Mutating a nanobody against a Cupin 2 barrel domain

The target is a Cupin 2 conserved barrel domain-containing protein from the Patescibacteria group: MEKLKFPWGELIIVSTTKELSVGMDIITPGSTPDEPGTYLKKGVAIYYVIDGKGLFQNKPIKRGDLIKIKAGQKMFLKNNSRKNLKILCVYLPPYDDANIGHKNQ

The starting nanobody, numbered sequentially along its chain, is: DVQLQESGGGLVQAGGSLRLSCAASGSISGIRALGWWRQAPGKEREFVARIGYHSGIKLADSVKGRFTISIDSAENTLALQMNRLKPEDTAVYYCFARRRGDYWGQGTQVTVSS

Every structure and outcome here is a computer prediction, and nothing has been measured in a lab.

G52N/S55R/G56D changes three small CDR2 residues that only graze the target, the glycines near its L4 and the serine near its Y95 and D97. If built, would this mutant outbind the starting design? Probably not; it is predicted to fall far short. The model cannot place it reliably, so there are no contacts to explain the loss or single out a mutation.

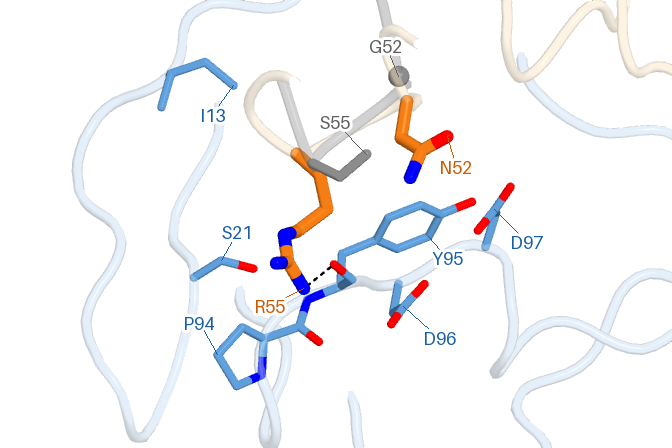
S55R and G52N near target I13, Y95, D96 and D97, with old side chains in gray, new ones in orange and target residues in blue. Dashes in these pictures mark polar contacts in a single prediction; the description keeps to bonds found in a majority of the models.

S29R/H54I/R100Y alters all three binding loops. Binder S29 brushes target T32, H54 sits among target L11, G23, C89, Y91 and Y95 and hydrogen-bonds to D25, and R100 forms a salt bridge with target E35. Does the mutant enhance binding? No, predicted binding drops sharply. R29 makes only glancing contact, I54 loses target D25 and C89, and Y100 keeps only target H102. The lost polar bonds may matter, but their effects cannot be separated.

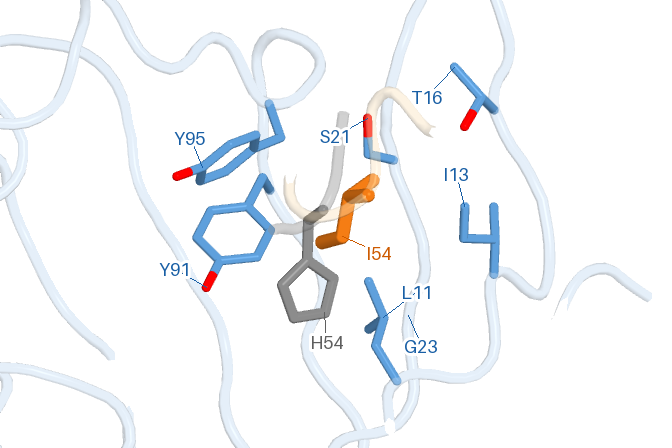
H54I among target L11, G23, Y91 and Y95.

S55K on its own replaces the serine at the edge of target Y95 and D97. Is binding tightened or loosened? Loosened, by the look of the prediction. K55 gains a salt bridge with target D96, but neighboring binder H54 loses target G23 and its hydrogen bond to D25. The new charge pair may come at the price of unseating that ring.

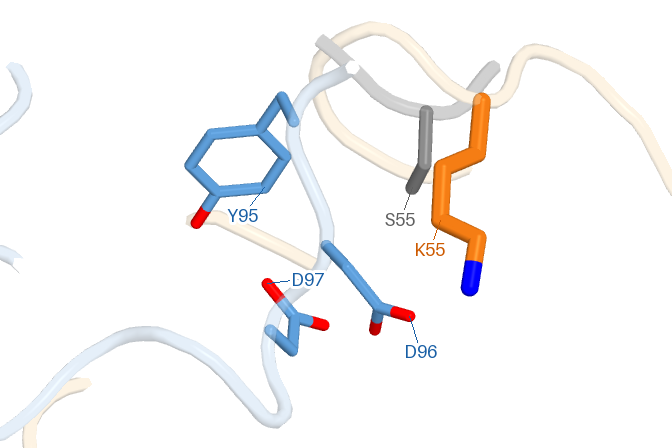
S55K beside target Y95, D96 and D97.

H54F swaps the histidine bonded to target D25, in a largely nonpolar pocket, for a ring that cannot make that bond. You need a binder at least as good as the starting design: does this one clear the bar? Yes, it is predicted to surpass it and becomes the best design so far. F54 keeps the histidine's packing partners and adds target I13, S21 and V22. A larger, greasier ring probably suits these strands better, while binder Y53 still supplies a hydrogen bond to target D25.

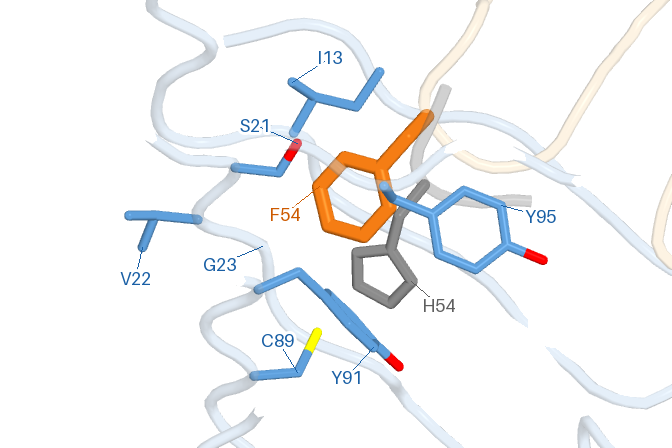
H54F among target I13, S21, V22, G23, C89, Y91 and Y95.

S29D/R32K/R99S comes next. In the H54F design, binder S29 skims target S31 and T32, R32 reaches target Y95, D97 and I100, and R99 pairs with target E35. Would this mutant beat the best design so far? Most likely yes, by the prediction, and all three mutations are carried forward. D29 rests against target T32, K32 bonds to the backbone of target P33 and forms a salt bridge with D34, and S99 hydrogen-bonds to target E35. Together they may grip this loop better, though no single mutation can take the credit.

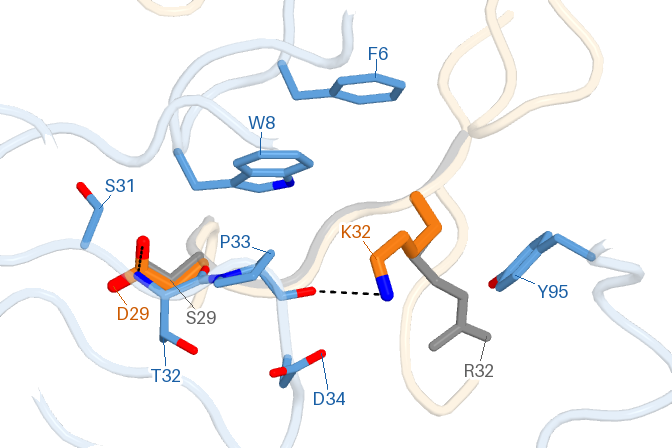
R32K and S29D near target S31, T32, P33, D34 and Y95.

I28M/G52R/G56D replaces the CDR1 isoleucine lying against target P7 and the two CDR2 glycines near target L4. Does it enhance binding? No, predicted binding is greatly reduced, and no trustworthy complex emerges. G56D also appeared in the first mutant, which makes it a suspect, but it is never tested alone.

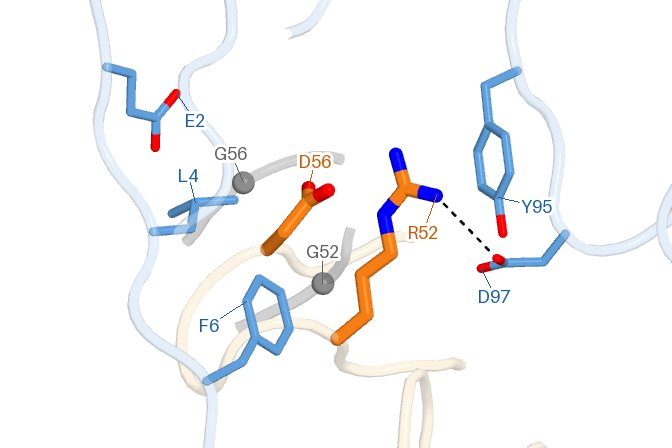
G52R and G56D near target E2, L4, F6, Y95 and D97.

Y53F/F54V/R100S changes both CDR2 rings and a CDR3 arginine. Binder Y53 touches target F6, W8, L11 and Y95 and bonds to D25, F54 fills the adjoining pocket, and R100 lies along target E35 and H102. Is binding tightened or loosened? Much loosened, it appears, as the model finds no dependable fit. Phenylalanine lacks the tyrosine's hydroxyl and valine would fill less of the pocket, so either could contribute, as could the lost arginine.

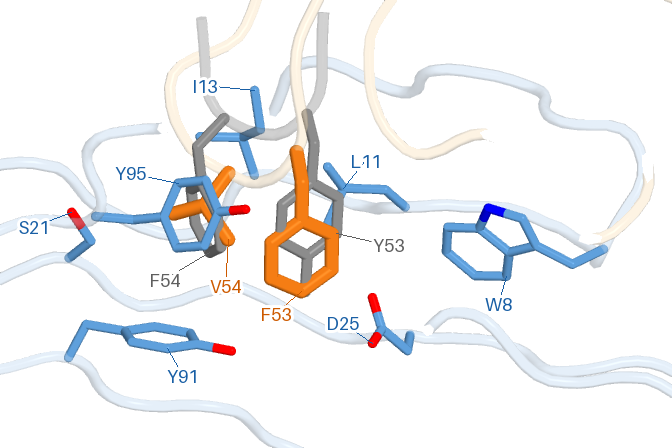
F54V and Y53F near target W8, L11, I13, D25, Y91 and Y95.

K32W puts a bulky ring in place of the lysine that holds target P33 and D34. Is this mutant at least as good as the best design so far? No, it is predicted to fall far short. W32 leaves both partners and leans on target D97, while binder R100 loses its bond to the backbone of target K103. Tryptophan cannot form the salt bridge and may be too large for this polar spot.

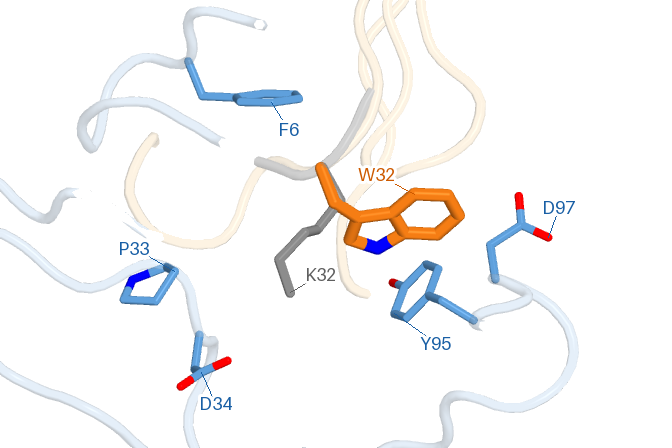
K32W near target P33, D34, Y95 and D97.

Y53W enlarges the ring that sits among target F6, W8, L11 and Y95 and bonds to D25. If built, would it beat the best design so far? Probably not; it is predicted to be far weaker. W53 keeps those partners, hydrogen bond included, and adds target Y91. However, binder I31, K32 and F54 lose their packing against target P7, P33 and C89, respectively. The bigger ring may be nudging its neighbors out of place.

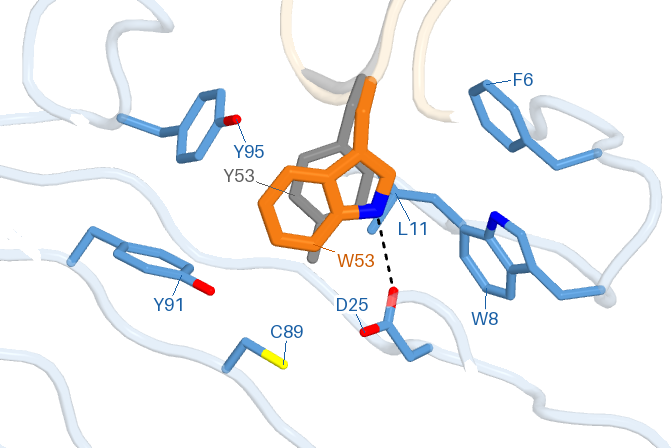
Y53W among target F6, W8, L11, D25, Y91 and Y95.

K32N/I51S/G52Y replaces the lysine paired with target D34, the isoleucine resting on target L4 and F6, and the glycine beside it. Does it enhance binding? No, predicted binding is essentially unaltered, and the mutant is not kept. N32 hydrogen-bonds to target W8, while S51 and Y52 only graze target L4 and F6. Elsewhere, binder S73 bonds to the backbone of target F6, and binder R98 pairs with target D97. These gains may offset the losses, so the lysine is not indispensable in every setting.

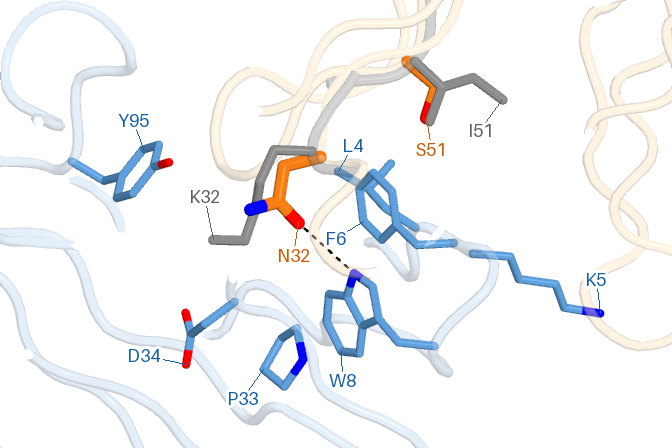
K32N and I51S near target L4, F6, W8, P33 and D34.

R100N shortens the side chain that touches target E35 and H102 and bonds to the backbone of P36 and K103. Is binding tightened or loosened? Seemingly neither, in the prediction, so R100 stays. N100 keeps both packing partners without the backbone bonds. Binder S99 loses its bond to target E35, while binder R50 gains a salt bridge with target D97. The arginine's bonds seem replaceable.

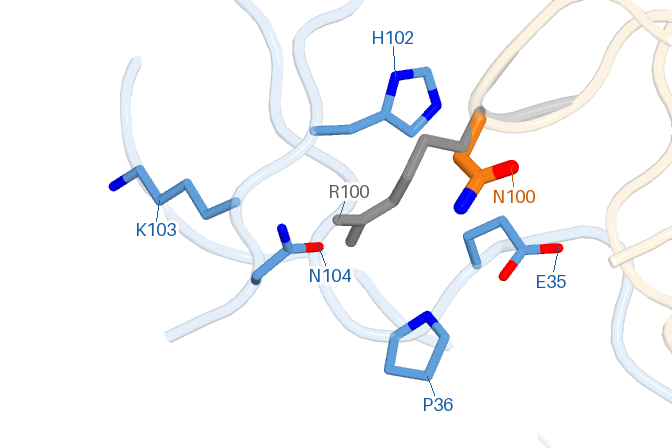
R100N beside target E35, P36, H102 and K103.

G52D adds a short acidic side chain where glycine hardly meets target L4 and F6. Does it bind at least as well as the best design so far? Yes, it is predicted to match it, though a tie leaves G52 in place. D52 makes the same faint contacts and finds no new partner, which suggests the position has room to spare.

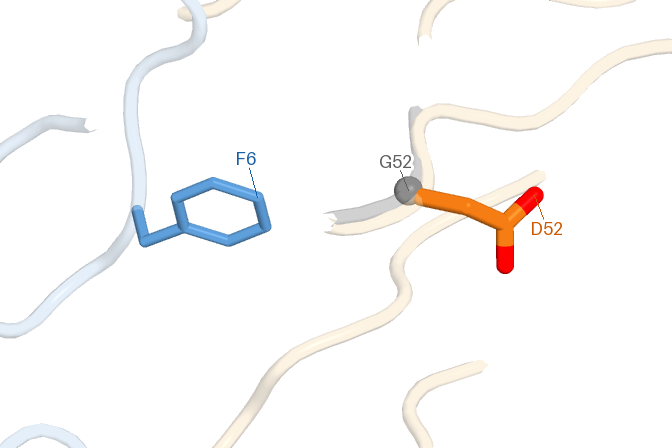
G52D near target F6.

Y53F/G56F/S99Y replaces the tyrosine bonded to target D25, the glycine near target E2 and L4, and the serine bonded to target E35. Would it beat the best design so far? Probably not; it is predicted to fall far short, with no reliable placement on the target. Earlier mutants that removed the Y53 hydroxyl or gave position 56 a side chain fared the same way, but the blame cannot be divided.

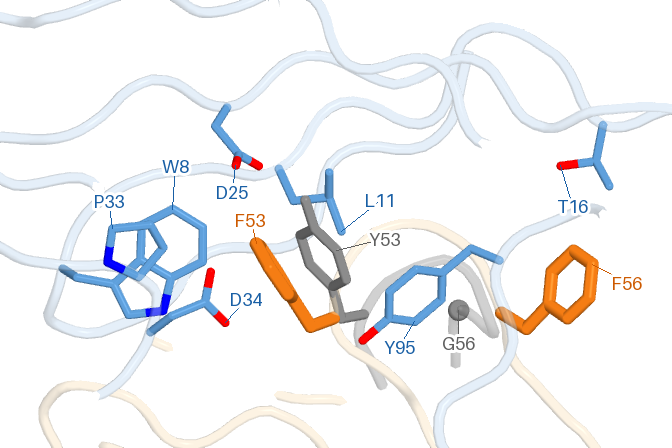
Y53F and G56F near target W8, L11, D25 and Y95.

G30K/I31L/S99K changes residues along the target's loops. Binder G30 bonds backbone to backbone with target T32, I31 touches target P7 and bonds through its backbone to W8, and S99 bonds to target E35. Does the mutant enhance binding? No, it reduces predicted binding. K30 bonds to target T32 and K99 pairs with target E35, but binder L31 and L34 both lose contact with target P7. The new polar contacts may not repay the lost packing around that proline.

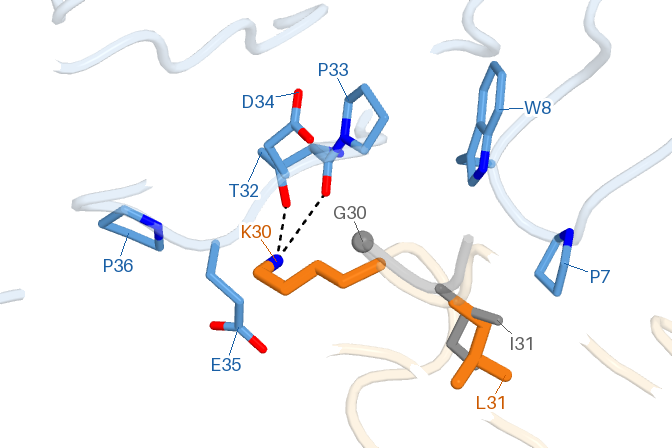
G30K and I31L near target P7, W8, T32, D34 and E35.

G52Q puts a long, neutral, polar side chain on the glycine that skims target L4 and F6. Is binding tightened or loosened? Tightened, by the look of the model, and this becomes the best design so far. Q52 hydrogen-bonds to target D97, although binder R100 loses its bond to target K103. Glutamine probably has the reach and the donor group for that acid, whereas aspartate is shorter and shares its charge.

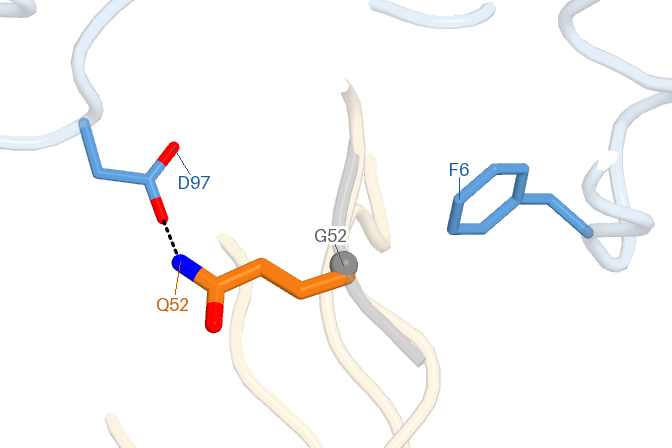
G52Q near target F6 and D97.

G30S adds a small hydroxyl side chain to the glycine whose backbone bonds to target T32. Does it clear the bar set by the best design so far? Yes, it is predicted to match it, but without a gain it is not adopted. S30 touches target D34 and bonds to E35, while binder D29 and S30 lack the earlier bonds to the target T32 backbone, and binder S99 lets go of E35. It looks like an even trade.

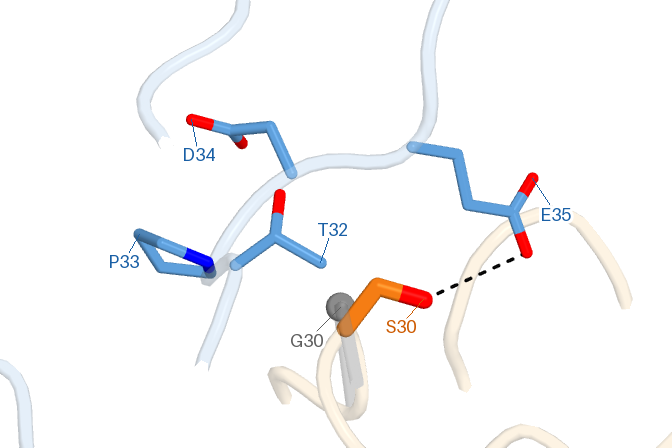
G30S beside target T32, P33, D34 and E35.

The best design overall carries S29D/R32K/G52Q/H54F/R99S and is predicted to bind far better than the start, with a confidently modelled interface: DVQLQESGGGLVQAGGSLRLSCAASGSIDGIKALGWWRQAPGKEREFVARIQYFSGIKLADSVKGRFTISIDSAENTLALQMNRLKPEDTAVYYCFARSRGDYWGQGTQVTVSS

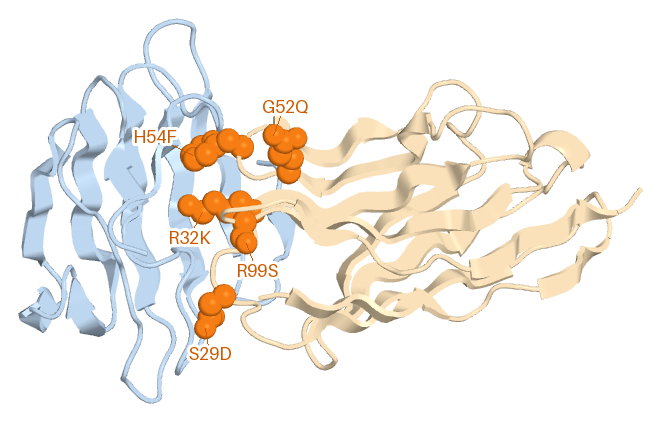
The whole final complex, with the target in pale blue, the binder in pale orange and the side chains that differ from the start as orange spheres.

The predictions favor a binder anchored by two CDR2 rings. Position 54 does best with phenylalanine, in the pocket formed by target L11, I13, S21 to G23, Y91 and Y95. Position 53 favors tyrosine, which fits against target F6 and W8 and bonds to D25. Nearby, glutamine at 52 reaches target D97, and binder I28, I31 and L34 provide nonpolar cover for target P7.

The target loop from T32 to E35 appears to suit polar partners, with binder D29, K32 and S99 favored as a set. Positions 30 and 100 tolerate serine and asparagine, respectively, without a predicted gain.

The predictions argue against tryptophan at 32 or 53 and lysine at 55. More tentatively, since these changes came only in combination, they favor keeping G56 and avoiding phenylalanine at 53 or isoleucine or valine at 54. On this target, a new salt bridge or a larger ring is not expected to help if it costs neighboring residues their fit.